# Tuning a minibinder against a response regulator

The target was a response regulator with this sequence: MKKILIVDDEPNIIMALEYALKKKSYLVYIARDGDEAIRLADENLPDLVVLDIMMPKVDGYEVLRHLKSESPIKDSIKVVFISAKNKEDDIEQGLSLGADNYLTKPFSIKKLLNEIETQLEN

The starting design was a 63-residue minibinder: LREQRRLIARLREEGAGSERAARRLTREAFRAFRRDPDDSAEADALYSELLSVYDDLEARFAQ

Predicted complex (target, then binder):
Amino acid sequence: MKKILIVDDEPNIIMALEYALKKKSYLVYIARDGDEAIRLADENLPDLVVLDIMMPKVDGYEVLRHLKSESPIKDSIKVVFISAKNKEDDIEQGLSLGADNYLTKPFSIKKLLNEIETQLEN
Amino acid sequence: LREQRRLIARLREEGAGSERAARRLTREAFRAFRRDPDDSAEADALYSELLSVYDDLEARFAQ
């Protein structure tokens, strides 16, 4: 059973993803900030993380760096960024840090759900 | 599913003209699905409709 960590503090995004992913038999974990994301990732070893970049204190780039360098799952974890940062340089930076995809806000929840399934099939 | 249909209809009517109403009604609709989970094809279709309405409204208010 695949495990998904959602890192975002927007209630509508969280509720939409959690419901849909649970119906597809994923285990879903929710973090609302970067510190919680790191803790839950280390504790639960998720297969994929949906990761918001724009967070206070510990941002999504810092979380990604942890997951790809210090986490026990660094070689297998899939990371999909979500962000209002939509410049080509911002997207390229996220991908160069090891993210598997990058979706700019506003994004389709249906498209994000499809992306999650695609990443977990690879 | 009666409550979920009613909330989606209200979201379409009231949410297009008010970002505050759209955010509130969206939250209420998602909560209704969480409270009353249903595996039927009708529930799946209705949830897909909610996602489409949500996506359209978010795109509208982002501009």
């Amino acid at each position: 059973m695949k495990k998904i960590l959602i890192v975002d503090d927007e209630p509508n995004i969280i509720m939409a993803l959690e419901y849909a992913l649970k119906k597809k038999s994923y285990l879903v974990y929710i973090a609302r900030d970067g510190d919680e994301a790191i803790r839950l990732a280390d504790e639960n070893l998720p297969d994929l993380v949906v990761l918001d970049i724009m967070m206070p204190k510990v941002d999504g780039y810092e979380v990604l760096r942890h997951l790809k360098s210090e986490s026990p799952i660094k070689d297998s974890i899939k990371v999909v960024f979500i962000s209002a940062k939509n410049k080509e340089d911002d997207i390229e930076q996220g991908l160069s840090l090891g993210a598997d995809n990058y979706l700019t806000k506003p994004f389709s929840i249906k498209k994000l759900l499809n992306e999650i399934e695609t990443q977990l099939e690879n | 599913l009666r409550e979920q249909r009613r909330l989606i209809a209200r979201l379409r009517e009231e949410g297009a003209g008010s970002e505050r109403a759209a955010r509130r009604l969206t939250r209420e609709a998602f909560r209704a699905f969480r409270r009353d989970p249903d595996d039927s094809a009708e529930a799946d279709a209705l949830y897909s409709e909610l996602l489409s309405v949500y996506d359209d409204l978010e795109a509208r208010f982002a501009q």

All structures and outcomes here were computed, and none was measured in an experiment.

## Step 1: R34M

The first step examined R34M, in the binder's second helix. Predicted binding was about the same as for the parent sequence, meaning the best design so far, here the starting one. Methionine removed a positive charge while keeping a long, flexible side chain. Neither version could be placed reliably on the target, so there were no contacts to compare, and the mutation was set aside.

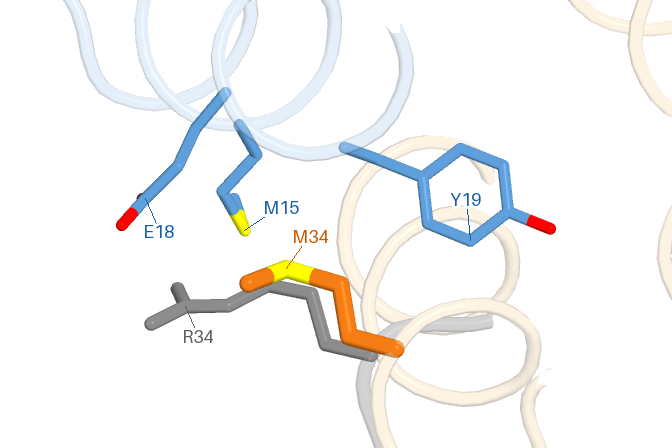
R34M is shown with the old side chain in gray, the new one in orange, and target residues M15, E18 and Y19 in blue. The close-ups each come from a single predicted structure, whose polar contacts are dashed; the text goes by what most predictions agree on, which may be fewer bonds.

## Step 2: S48D

The binder bearing S48D, in the third helix, was predicted to perform like the parent sequence. While the parent had no dependable binding geometry, the new aspartate formed a salt bridge with the target's K110. Such charge pairs often gain little when water competes for both partners, which may have been the case here. S48 stayed.

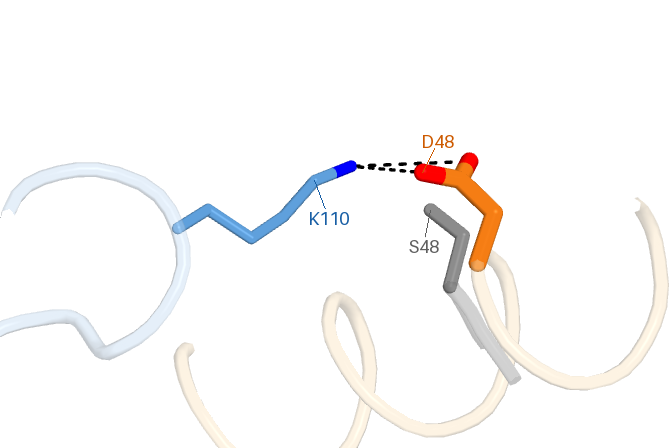
S48D is shown with the target's K110.

## Step 3: R34P

Next came R34P, and the prediction was essentially no change in binding. The proline rested against the target's Y19, whereas the arginine had no contact that could be trusted. Proline tends to disturb helices, so a small packing gain may have been offset by strain in the second helix. It was not carried forward.

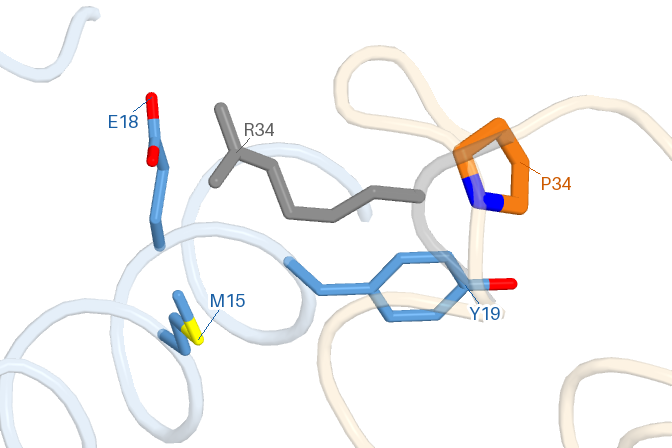
R34P is shown with target residues M15, E18 and Y19.

## Step 4: D38E and S48D

This step examined D38E, in the loop between the second and third helices, together with S48D. Predicted binding was largely unaffected. The binder's E38 only grazed the target's Y19 and K23, while D48 lay against the target's K110 and again made a salt bridge with it. That pairing had now appeared twice without a benefit, and neither mutation was kept.

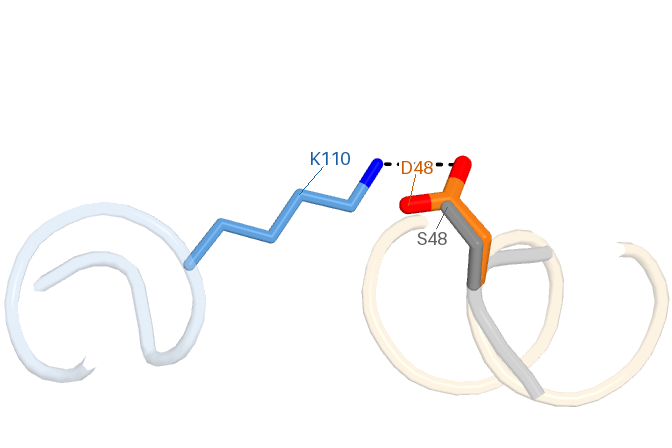
S48D, one of the two mutations, is shown with the target's K110.

## Step 5: F33I

The binder bearing F33I underperformed the parent sequence in the prediction. The mutation replaced a flat aromatic ring in the second helix with a smaller, branched side chain. Neither design settled convincingly on the target, so contacts could not explain the drop, though less surface for packing was one possibility. F33 was retained.

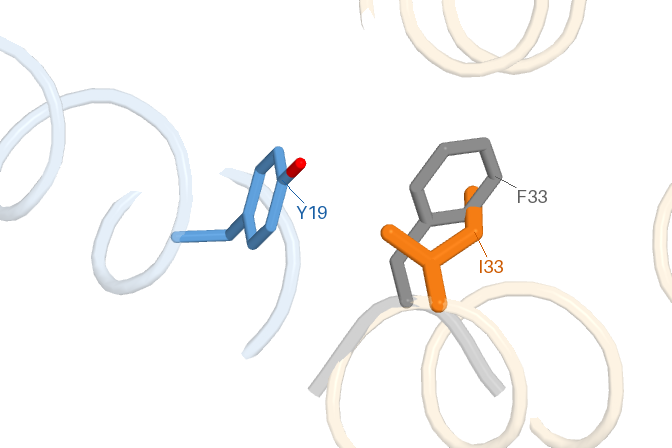
F33I is shown with the target's Y19.

## Step 6: F33V and D55W

For F33V in the second helix, paired with D55W in the third, the prediction was weaker binding. One mutation removed an aromatic ring, and the other put a bulky one in place of a negative charge. The binder's position remained uncertain, and the loss could not be assigned to either change, although it echoed the result for F33I. Both were dropped.

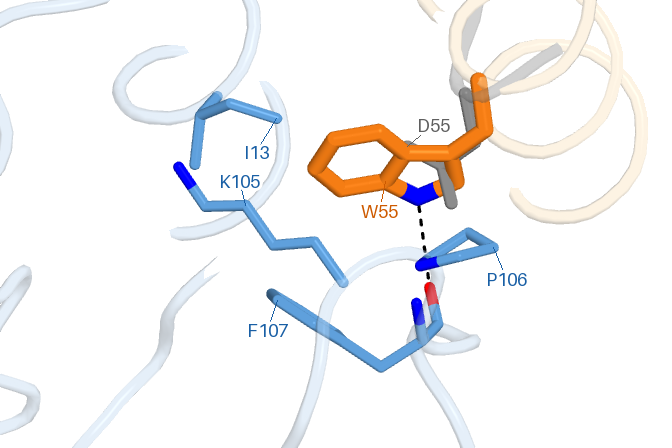
D55W is shown with target residues I13, K105, P106 and F107, with the old binder laid onto the new pose.

## Step 7: S48E

Here S48E was examined, and it left predicted binding about where it was. Glutamate offered the same charge as the aspartate tried earlier, on a longer side chain, but this time no reliable complex emerged. With both acids giving a neutral result, negative charge at position 48 seemed to offer little. The parent sequence stood.

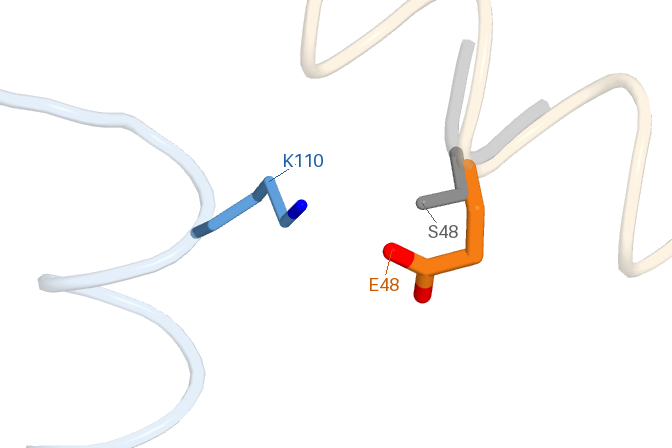
S48E is shown with the target's K110.

## Step 8: D38E

The binder bearing D38E alone was predicted to do about as well as the parent sequence. This conservative change lengthened a loop side chain by one carbon and preserved its charge. There was no trustworthy interface before or after, and the result agreed with that of step 4. D38 remained.

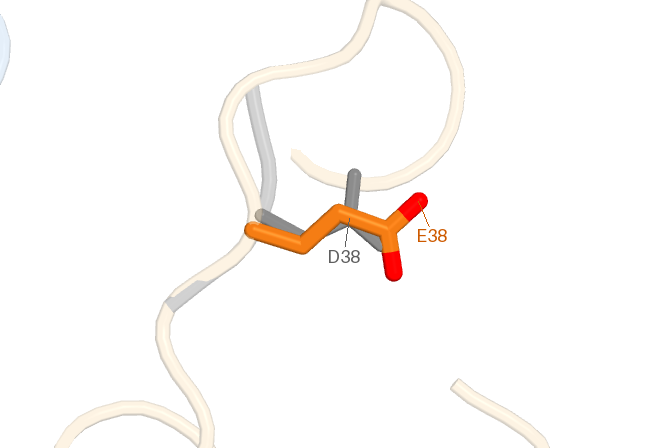
D38E is shown, with no target residue close enough to be drawn.

## Step 9: F33P and R34E

F33P and R34E were tried together, and the predicted effect was reduced binding. Proline could have distorted the second helix as well as removing the aromatic ring, while glutamate reversed the charge next door. Without a well-defined complex or a test of each mutation alone, these explanations could not be separated. Neither mutation was adopted.

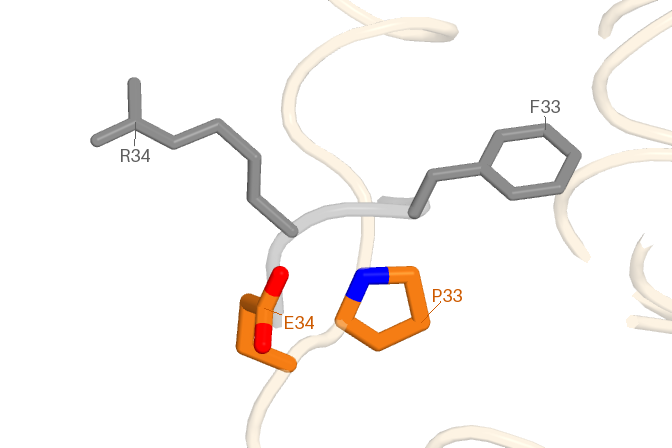
F33P and R34E are shown with the old binder laid onto the new pose and no target residue near enough to draw.

## Step 10: L51D

This step examined L51D, in the third helix, and predicted binding was diminished by it. No contacts could be assigned with confidence to either residue. Aspartate is short, charged and costly to bury, so the result suggested that position 51 was better served by a hydrophobic side chain. The parent sequence kept its leucine.

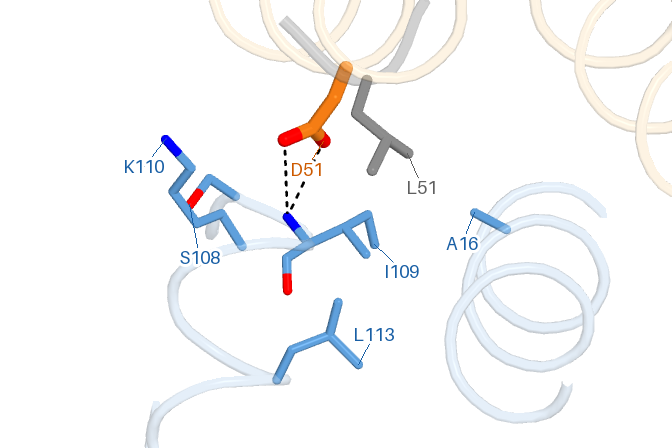
L51D is shown with target residues A16, S108, I109, K110 and L113.

## Step 11: S52W

The binder bearing S52W fell short of the parent sequence in predicted binding. A small polar residue in the third helix gave way to the largest aromatic one. The ring may have been hard to accommodate, but both designs docked too uncertainly to show this. The mutation was discarded.

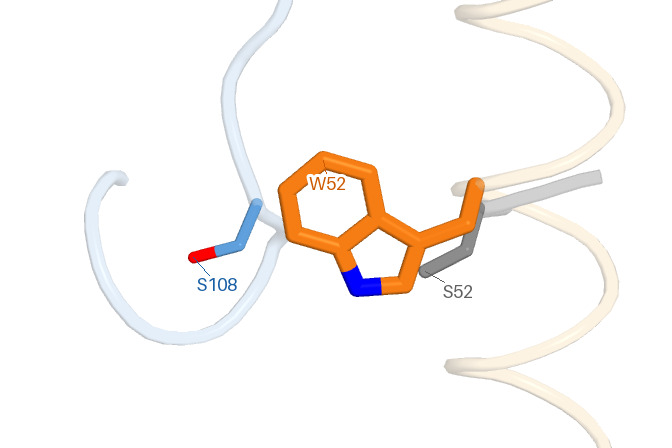
S52W is shown with the target's S108, with the old binder laid onto the new pose.

## Step 12: Y47F and D55M

Next were Y47F and D55M, both in the third helix, and the prediction was far stronger binding. Unlike its parent, this variant had a defined place on the target. The binder's F47 packed against the target's A16, Y19 and I109, while M55 nestled against the target's I13 and its loop residues K105, P106 and F107.

Both mutations removed polar groups, a hydroxyl at position 47 and a carboxylate at 55, which plausibly made this mostly hydrophobic surface easier to cover. Neither was tried alone, so the credit belonged to the pair. The double mutant became the parent sequence.

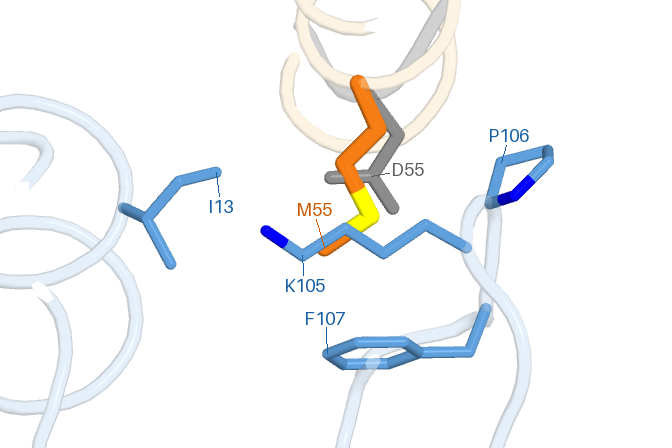
D55M is shown with target residues I13, K105, P106 and F107, with the old binder laid onto the new pose.

## Step 13: S48V and Y54Q

Here S48V and Y54Q were examined, both in the third helix. Predicted binding was greatly diminished. In the parent, S48 only brushed the target's I109, but Y54 hydrogen-bonded to the target's E10 and packed against its E10, N12 and I13. After the mutations, the binder could no longer be placed reliably. Losing the well-connected tyrosine seemed the likelier cause, though valine could have contributed. Both were rejected.

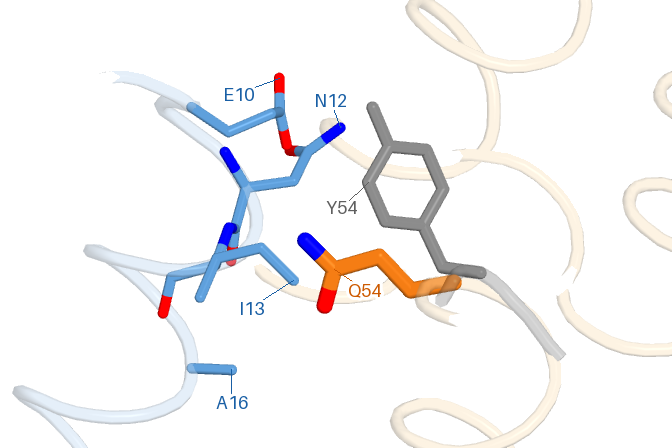
Y54Q is shown with target residues E10, N12, I13 and A16, with the variant laid onto the earlier design's pose.

## Step 14: L51F

The binder bearing L51F was predicted to outperform the parent sequence. Leucine had packed only against the target's I109. Phenylalanine kept that contact and reached the target's A16, L17, F107 and S108, apparently filling the hydrophobic space between helix and loop more completely.

Elsewhere, the binder's R31, F33 and F47 gained packing against the target's M15, Y19 and A20, respectively. The binder's R27 lost a backbone hydrogen bond with target N12, its D39 lost a salt bridge with target K23, and its Y54 stopped packing against target E10. L51F joined Y47F and D55M in the parent sequence.

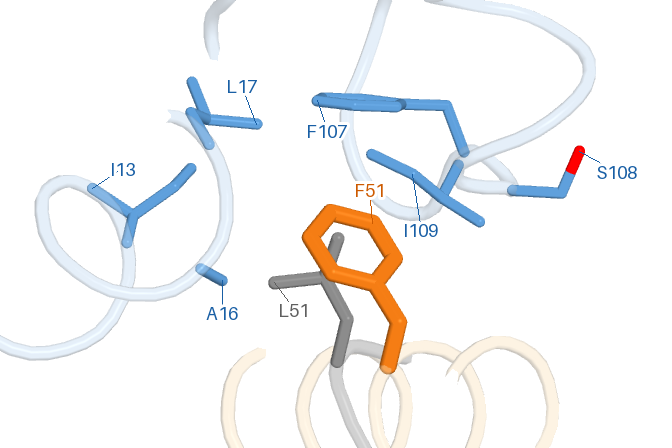
L51F is shown with target residues I13, A16, L17, F107, S108 and I109.

## Step 15: Y54H

For Y54H, the prediction was far weaker binding. Histidine still lay against the target's N12 and I13, but it lacked the tyrosine's hydrogen bonds to the target's E10 and the backbone of I13. Added packing between the binder's M55 and the target's K105 did not compensate. A ring alone seemed insufficient here, probably because histidine could not match the reach of the tyrosine hydroxyl. Y54 stayed.

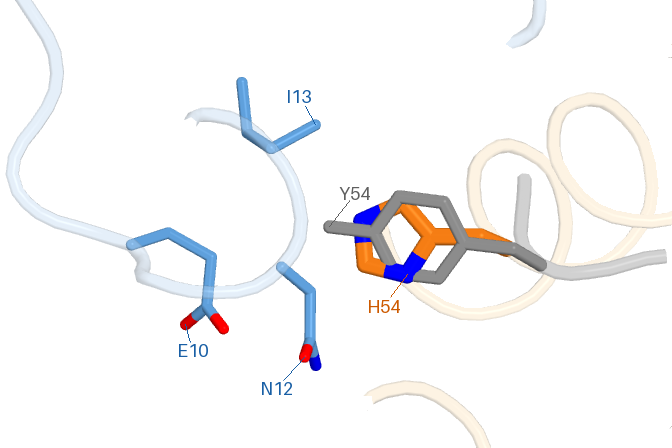
Y54H is shown with target residues E10, N12 and I13.

## Step 16: E58M

This step examined E58M, toward the end of the third helix, and predicted binding was enhanced by it. Neither glutamate nor methionine made a lasting contact with the target, so direct contacts did not explain the gain.

The binder's R27 recovered its backbone hydrogen bond with target N12, while its R31 left target M15. The binder's Y54 traded its packing and backbone hydrogen bond with target I13 for packing against target E10 and a hydrogen bond to target N12. Removing the charge may have subtly changed how the helix sat. E58M was carried forward.

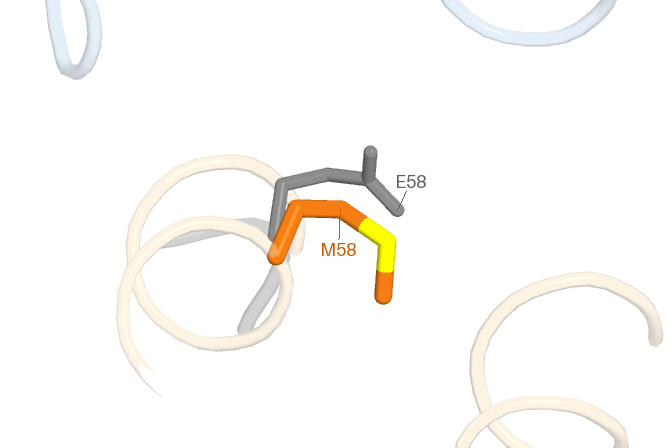
E58M is shown, with no target residue close enough to be drawn.

## Step 17: F47A and A59V

The binder bearing F47A and A59V, both in the third helix, was predicted to underperform the parent sequence. F47 had covered the target's A16, Y19 and A20, whereas alanine reached only Y19. Position 59 touched the target's P106 both before and after. The binder also lost F30's packing and Y54's hydrogen bond with target N12, along with F51's contact with target L17. The missing ring was the more plausible cause, although the pairing left that unproven. Neither mutation was kept.

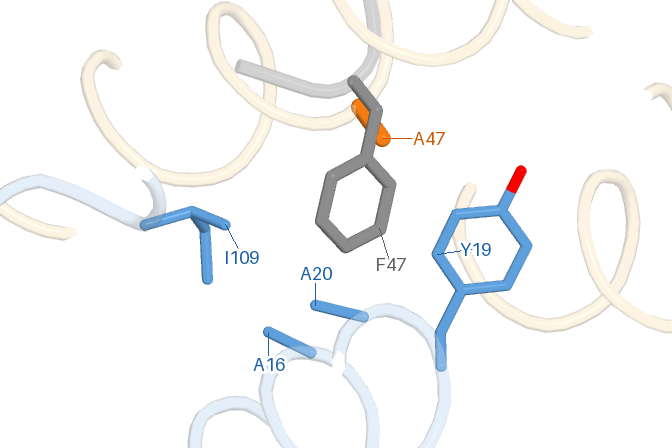
F47A is shown with target residues A16, Y19, A20 and I109.

## Step 18: R27Q and F33D

R27Q and F33D were tried together in the second helix, and the predicted effect was a large loss of binding. R27 had made a backbone hydrogen bond with the target's N12 and leaned on its M15, but glutamine only skimmed them. F33 had packed against the target's Y19, which aspartate scarcely reached.

Hydrogen bonds from the binder's D38 to target K23 and from its Y54 to target N12 disappeared too. Both mutations removed nonpolar surface, and either could have loosened the fit. The parent sequence was unchanged.

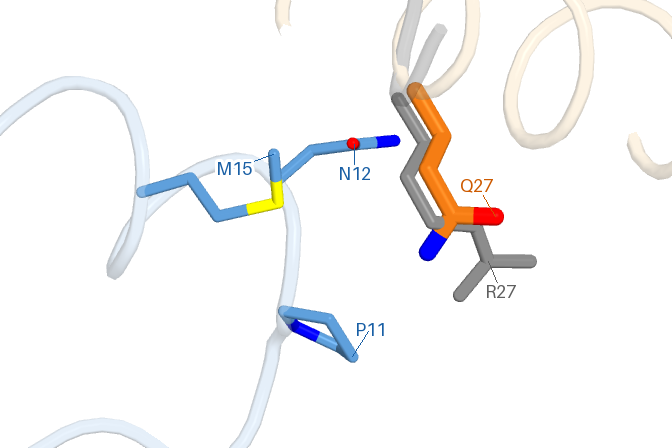
R27Q is shown with target residues P11, N12 and M15.

## Step 19: F51Y

Here F51Y was examined, and predicted binding fell sharply. Tyrosine kept the contacts with the target's A16, F107, S108 and I109 and added a hydrogen bond to the backbone of F107. However, it lost phenylalanine's packing against the target's I13 and L17, and the binder's F47 lost contact with the target's A20. Accommodating the hydroxyl probably shifted the ring out of its hydrophobic seat, at a cost the new bond could not repay. F51 was retained.

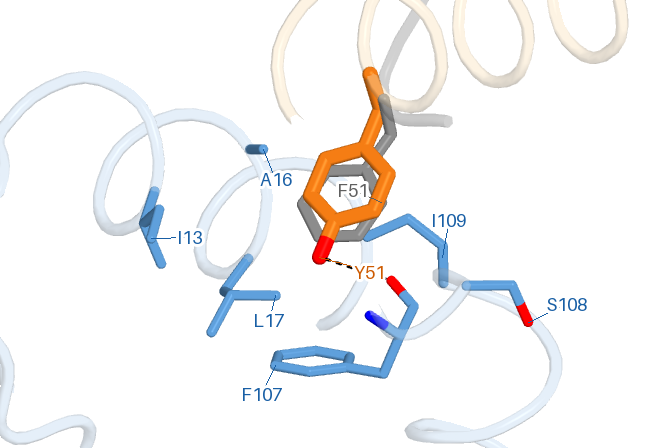
F51Y is shown with target residues I13, A16, L17, F107, S108 and I109.

## The best design

The best design was the one from step 16, carrying Y47F, L51F, D55M and E58M. It had a confidently modelled interface and was predicted to bind far better than the starting design.

Its sequence was: LREQRRLIARLREEGAGSERAARRLTREAFRAFRRDPDDSAEADALFSELFSVYMDLMARFAQ

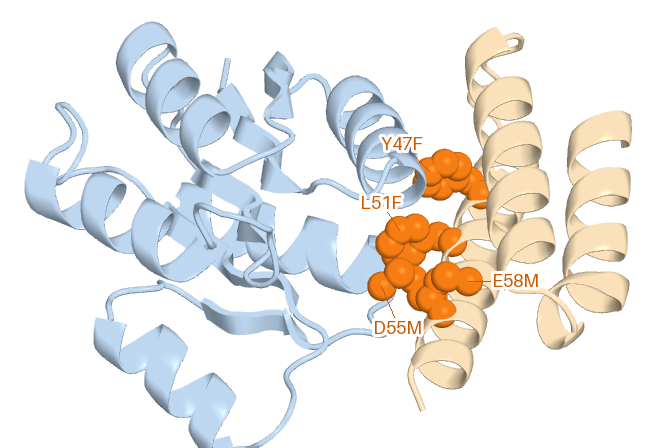
The whole final complex is shown with the target in pale blue, the binder in pale orange, and the side chains that differ from the start as orange spheres.

## What this target wants from a binder

The predictions favored a hydrophobic face on the binder's third helix. F47 covered the target's A16, Y19 and A20, and F51 sat among its I13, A16, L17, F107, S108 and I109. The binder's flexible M55 lay across target I13 and the loop from K105 to F107, with binder A59 touching target P106. Beside this patch, position 54 did best as tyrosine, which both packed against and hydrogen-bonded to the target's E10 and N12. Methionine was preferred to glutamate at binder position 58, apparently for indirect reasons.

The second helix supplied more of the modelled interface. The binder's R23 made a salt bridge with target E10, while its T26, R27, F30, F33 and R34 lined the target's N12, M15, A16 and Y19. The predictions favored keeping the aromatic F33, since every variant that replaced it fared worse. The binder's D38 and D44 engaged the target's K23 through a backbone hydrogen bond and a salt bridge, respectively.

Acids at binder position 48 brought no predicted gain in the starting design, nor did the single mutations at 34 and 38. The predictions argued against a charge or hydroxyl at 51, tryptophan at 52 and shorter substitutes for Y54, and, less directly, against shrinking F47. Above all, they favored close nonpolar packing at the center of the site, with hydrogen bonds and charges kept around its rim.